# Reading a minibinder interface, edit by edit

The target is a DUF2513 domain-containing protein from Lactococcus.

Target sequence: MKLNPECIRDVMLDLEENLDVRGGLMLVPALEKGELKRIKKHNFEDIIYTCKKLNEANFISFSTNICAAPNPYVFSKVGTITWSGHQFLDDIRDEKVWRDVKQTASKVSSVSIPILQQISAAVIARFLGLA

Starting binder sequence: SDDLIIKSVEKKGKELVITFEDGDEYITPIKEFKKKGDDYYLKAEKDFYGLKITIKVFKDKKGNNILRLITEKEDGKKYVSDAQLPDKPVNLN

All structures here are predicted, and every binding outcome is inferred from them rather than measured.

## 1. L4T+F48M

With L4T+F48M, the modelled interface deteriorates relative to the template, the best design so far and for now the starting binder. Binder L4 lies in a loop against target M26, S63 to N65 and F75 to K77, while binder F48 on strand 5 meets target V28, L31, E32 and F44. Both edits may cost hydrophobic packing, but the variant cannot be placed reliably, and their effects are inseparable.

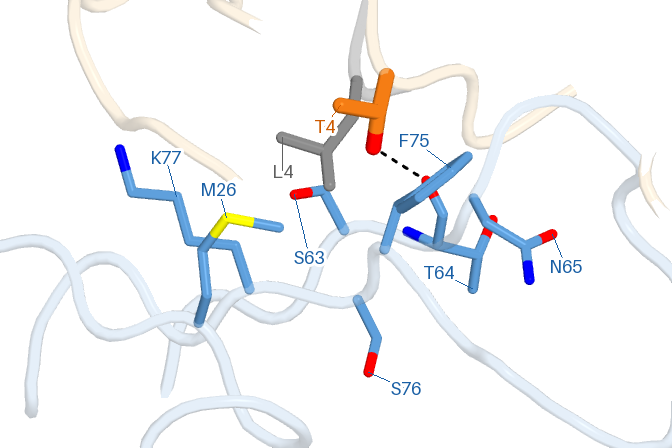
L4T with target M26, S63 to N65 and F75 to K77, showing the old side chain in gray, the new in orange and target residues in blue. Dashes in these pictures mark polar contacts in a single prediction; the discussion ignores those that don't recur across predictions.

## 2. F20Q+I53M

F20Q+I53M makes the modelled interface deteriorate sharply. Binder F20 on strand 2 rests against target M26 and F75, and binder I53 on strand 6 against target V74. No dependable arrangement emerges for the variant. Polar glutamine plausibly suits this greasy patch poorly, though methionine may contribute.

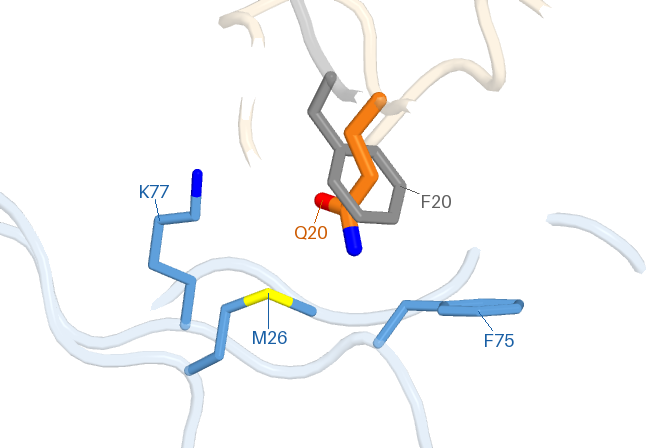
F20Q beside target M26, F75 and K77.

## 3. A83D

The modelled interface improves with A83D. On binder strand 8, alanine touches only target C67. Aspartate keeps that contact and adds a hydrogen bond to target N65, a likely source of the gain. Binder L69 also picks up target F75. This variant becomes the template.

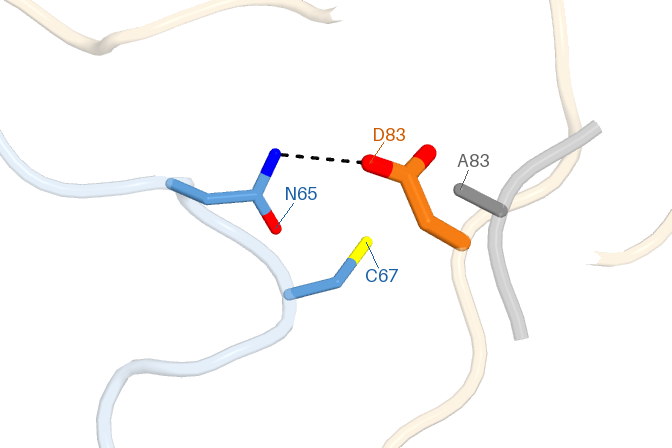
A83D with target N65 and C67.

## 4. D2N+T71V

Under D2N+T71V, the modelled interface improves. Binder loop position 2 only grazes the target before and after. On strand 7, valine keeps threonine's contact with target P72 and adds V74, a reasonable match between nonpolar groups, although some packing disappears elsewhere. Neither edit can be credited alone, and both enter the template.

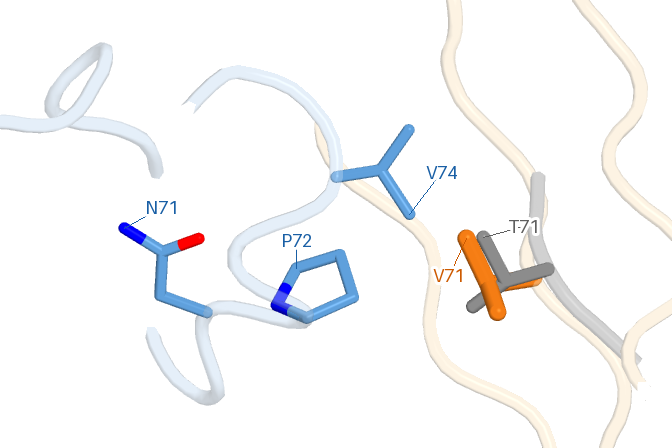
T71V near target N71, P72 and V74.

## 5. Y49K

Y49K causes a large deterioration of the modelled interface. The binder's loop tyrosine lies against target L31, K40, N43, F44 and I47, and hydrogen-bonds to the K40 backbone. The lysine variant has no trustworthy placement. Perhaps a positive charge is poorly tolerated on this partly hydrophobic surface near target K40.

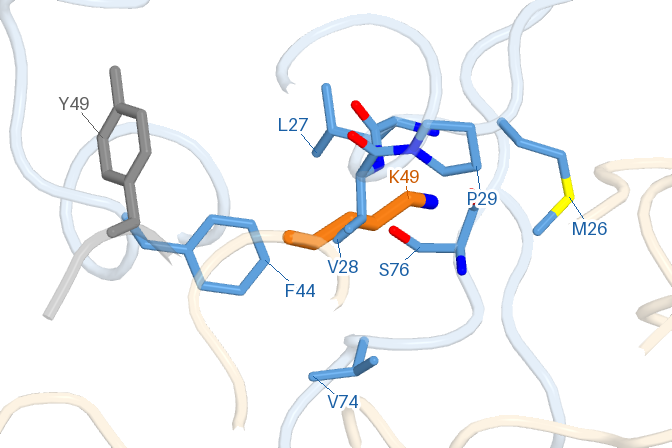
Y49K laid onto the template's pose, with target residues including V28, P29 and F44.

## 6. F48H

After F48H, the modelled interface deteriorates. Histidine retains target V28 and E32 but loses phenylalanine's contacts with L31 and F44. The smaller, more polar ring seems to cover these helical residues less well.

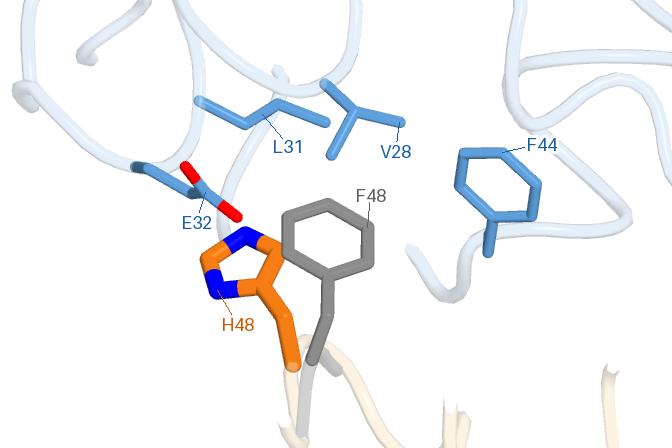
F48H among target V28, L31, E32 and F44.

## 7. N2Y+K46L

The modelled interface deteriorates greatly with N2Y+K46L. Binder Y2 gains a backbone hydrogen bond to target S63. On strand 5, leucine still touches target E32 but cannot form lysine's salt bridge, and packing on target V28, V74 and F75 thins elsewhere. The lost charge pair is a plausible cause, but the tyrosine cannot be excluded.

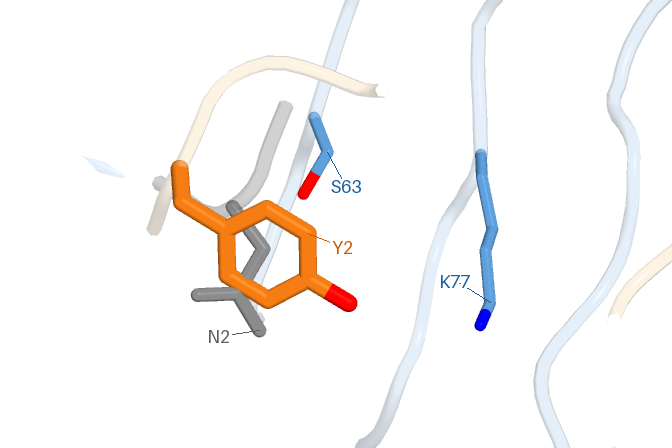
N2Y with target S63 and K77.

## 8. K46L+L67Q

K46L+L67Q brings a severe deterioration of the modelled interface, and the binder's placement becomes uncertain. The edits remove the charge that pairs with target E32 and put a polar amide on strand 7, where binder L67 meets target F75. Either could be costly.

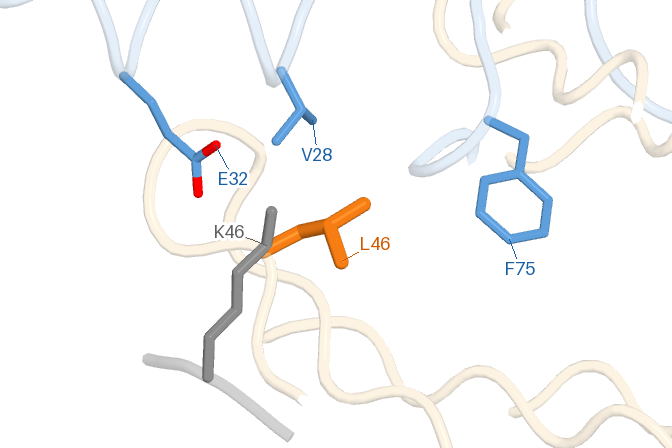
K46L laid onto the template's pose, near target V28, E32 and F75.

## 9. Y26L

With Y26L, the modelled interface deteriorates markedly. Tyrosine on binder strand 3 spans target V28, P29 and F75, whereas leucine reaches only F75. Being hydrophobic is apparently insufficient here: the ring's reach probably matters too.

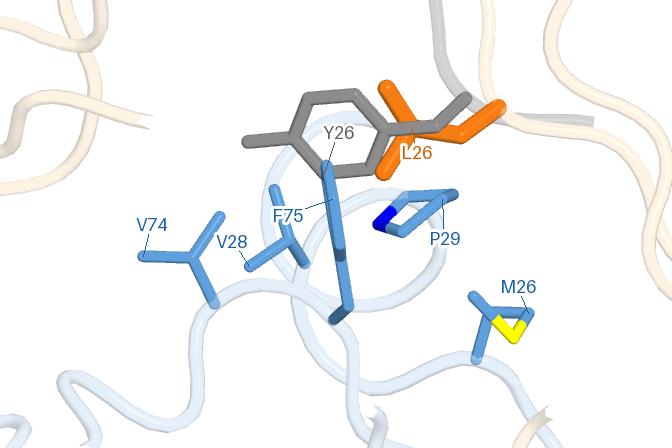
Y26L with target M26, V28, P29, V74 and F75.

## 10. F48W

F48W makes the modelled interface deteriorate steeply. Tryptophan touches the same target residues as phenylalanine, V28, L31, E32 and F44, so the contacts do not explain the result. The larger ring may fit awkwardly, which, together with F48H, suggests a narrow preference for size and polarity.

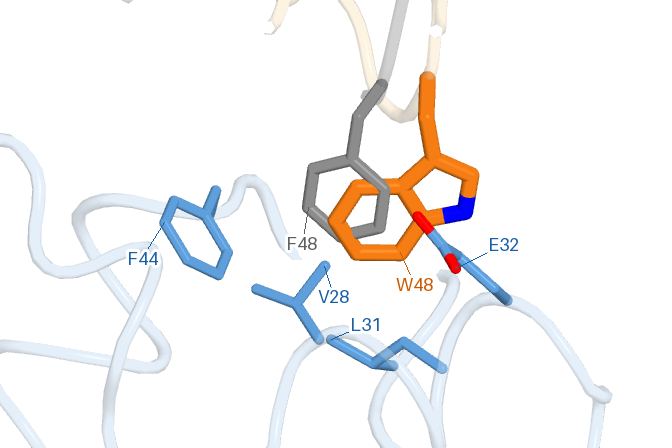
F48W among target V28, L31, E32 and F44.

## 11. Y49M

The modelled interface improves with Y49M, which joins the template. Methionine keeps target N43 and F44 but gives up L31, K40, I47 and the hydrogen bond, so the contacts offer no clear explanation. A flexible, uncharged side chain may settle more comfortably than tyrosine while avoiding lysine's charge.

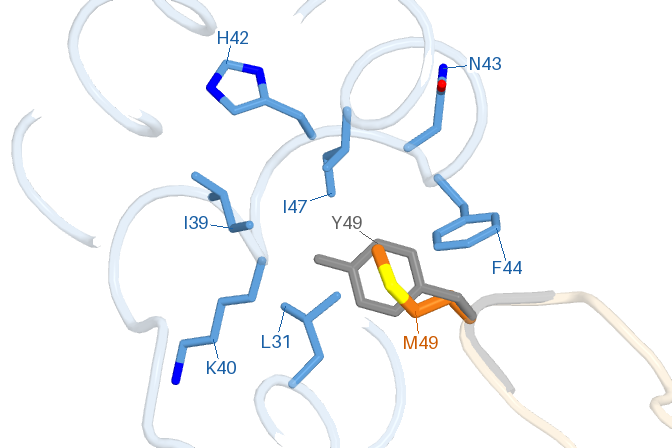
Y49M with target residues including L31, K40, N43, F44 and I47.

## 12. D3N+I5K

Following D3N+I5K, the modelled interface deteriorates. Binder loop position 3 stays against target I66. Binder I5 has no stable partner, and its replacement merely brushes target N65. Packing shifts elsewhere, with binder L4 gaining target M26 and losing N65, but this variant alone cannot assign the cause.

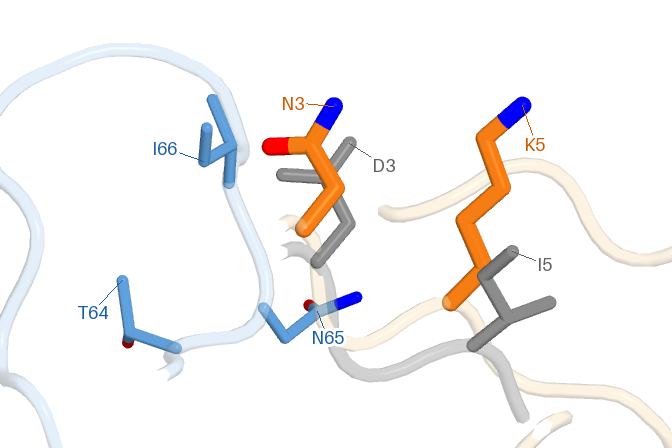
D3N+I5K beside target T64, N65 and I66.

## 13. D3A+F48W

D3A+F48W leads to a major deterioration of the modelled interface. Alanine shortens the side chain that meets target I66, and tryptophan enlarges the ring facing target L31 and F44. No reliable complex emerges. F48W is the natural suspect given its earlier result, though D3A may add to it.

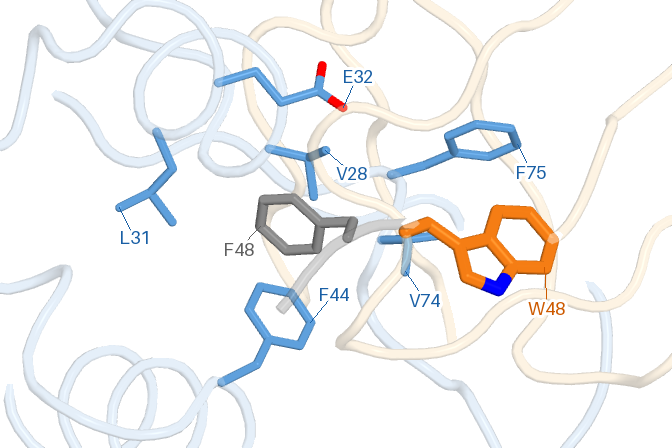
F48W laid onto the template's pose, with target residues including V28, L31, E32 and F44.

## 14. D3N

D3N alone leaves the modelled interface essentially unchanged, and the template keeps D3. Both side chains rest on target I66, so the charge looks dispensable. This points to I5K, alone or in combination, as the liability in variant 12.

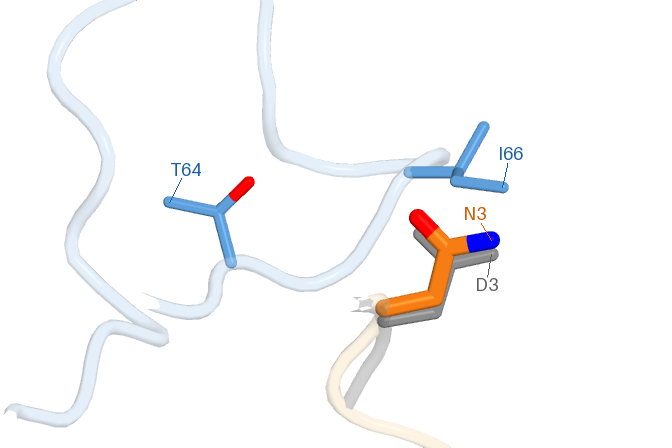
D3N with target T64 and I66.

## 15. V71T

The modelled interface holds about level with V71T. Threonine keeps target P72, loses V74 and hydrogen-bonds to target N71, as does binder S81. Polar bonding may offset the lost packing, which cautions against crediting variant 4 to valine alone. The template retains V71.

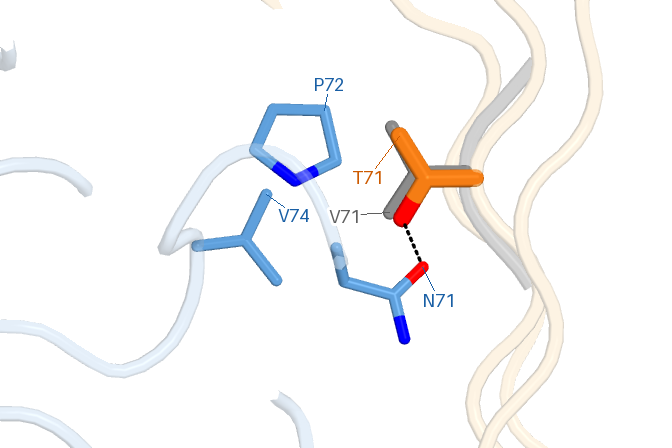
V71T near target N71, P72 and V74.

## 16. E25R

With E25R, the modelled interface deteriorates. Glutamate on binder strand 3 only skims target M26 and P29, and arginine skims M26. These marginal contacts explain little. The charge reversal may act indirectly, since packing around target V74 also shifts.

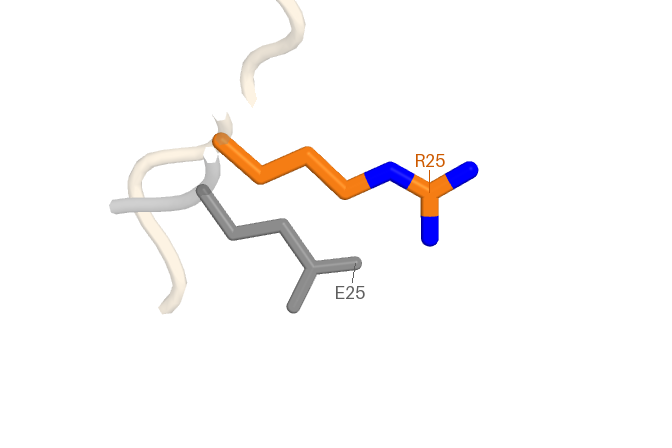
E25R, with no target residue close enough to be drawn.

## 17. D22Y+V80M

D22Y+V80M makes the modelled interface deteriorate badly, leaving no convincing placement. Binder loop residue D22 forms a salt bridge with target K77 that tyrosine cannot replace, while binder V80 on strand 8 hardly reaches target A68. The lost bridge is the likelier cause, but it is not isolated.

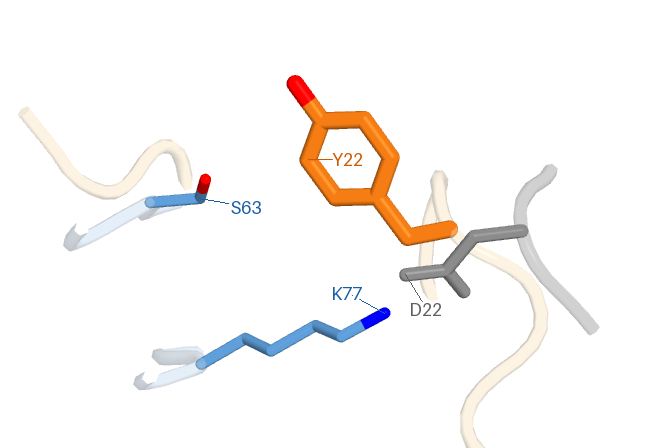
D22Y laid onto the template's pose, with target S63 and K77.

## 18. I18A+F48Y

The modelled interface deteriorates strongly under I18A+F48Y. On binder strand 2, alanine loses isoleucine's contact with target F75. Binder Y48 hydrogen-bonds to the target L31 backbone but loses V28 and F44. Reduced hydrophobic packing at either site could outweigh the new bond.

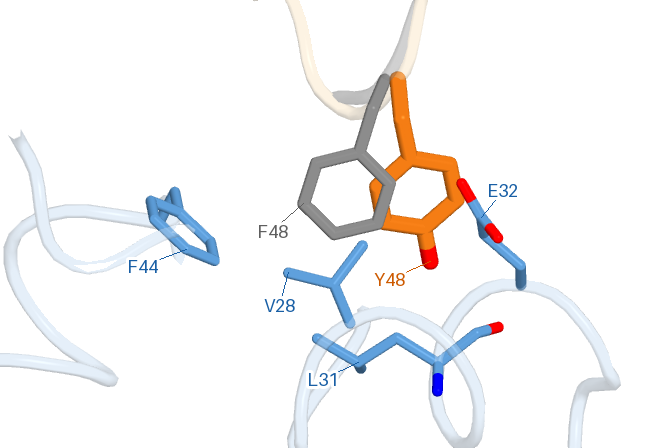
F48Y among target V28, L31, E32 and F44.

## 19. S1A

S1A makes no appreciable difference to the modelled interface and is not kept. Neither residue at the binder's N-terminus holds a lasting target contact, which probably explains the tolerance.

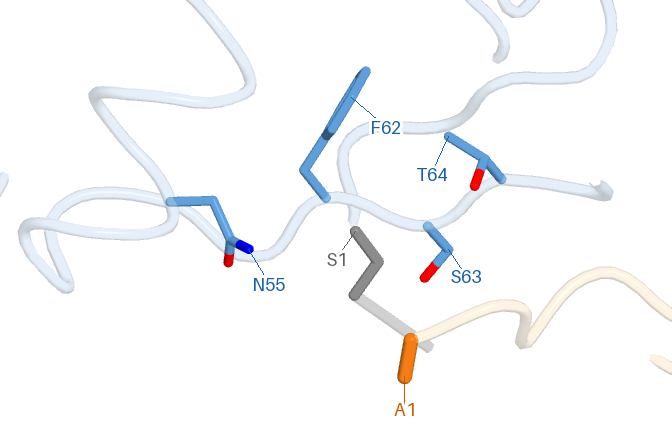
S1A with target N55, F62, S63 and T64.

## The resulting design

The best design carries D2N+Y49M+T71V+A83D. Its modelled interface is confidently predicted and improves greatly on the start.

Final binder sequence: SNDLIIKSVEKKGKELVITFEDGDEYITPIKEFKKKGDDYYLKAEKDFMGLKITIKVFKDKKGNNILRLIVEKEDGKKYVSDDQLPDKPVNLN

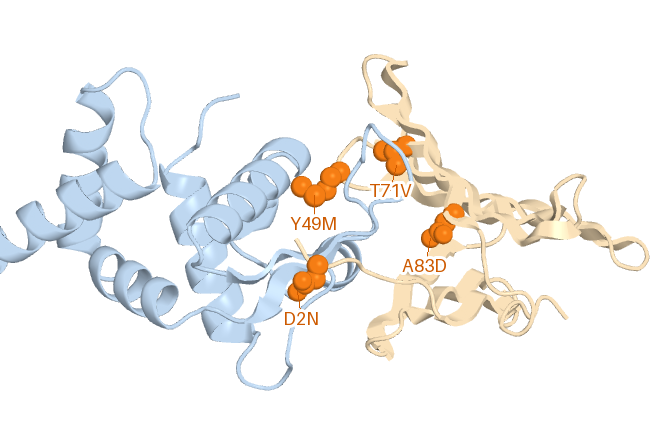
The final complex, with the target pale blue, the binder pale orange and side chains that differ from the start as orange spheres.

## What this target wants from a binder

The predictions favor a hydrophobic face over target V74 and F75, supplied by binder I18, F20, I53, I55, L67 and L69, with aromatic Y26 extending to target V28 and P29. Against the target's helices, they favor phenylalanine at binder position 48 and uncharged methionine at 49. Binder L4 adds packing and backbone pairing with target T64.

Around this core, the favored design keeps polar partners: binder K46 with target E32, binder D22 and D24 with target K77, and binder D83 with target N65. Of these, only D83 is tested by a single edit. Binder positions 1, 3 and 71 tolerate conservative changes.

The predictions disfavor histidine or tryptophan at binder position 48, lysine at 49, leucine at 26 and arginine at 25. Paired edits also suggest, less certainly, avoiding lysine at 5, broken salt bridges, and small or polar side chains against target F75.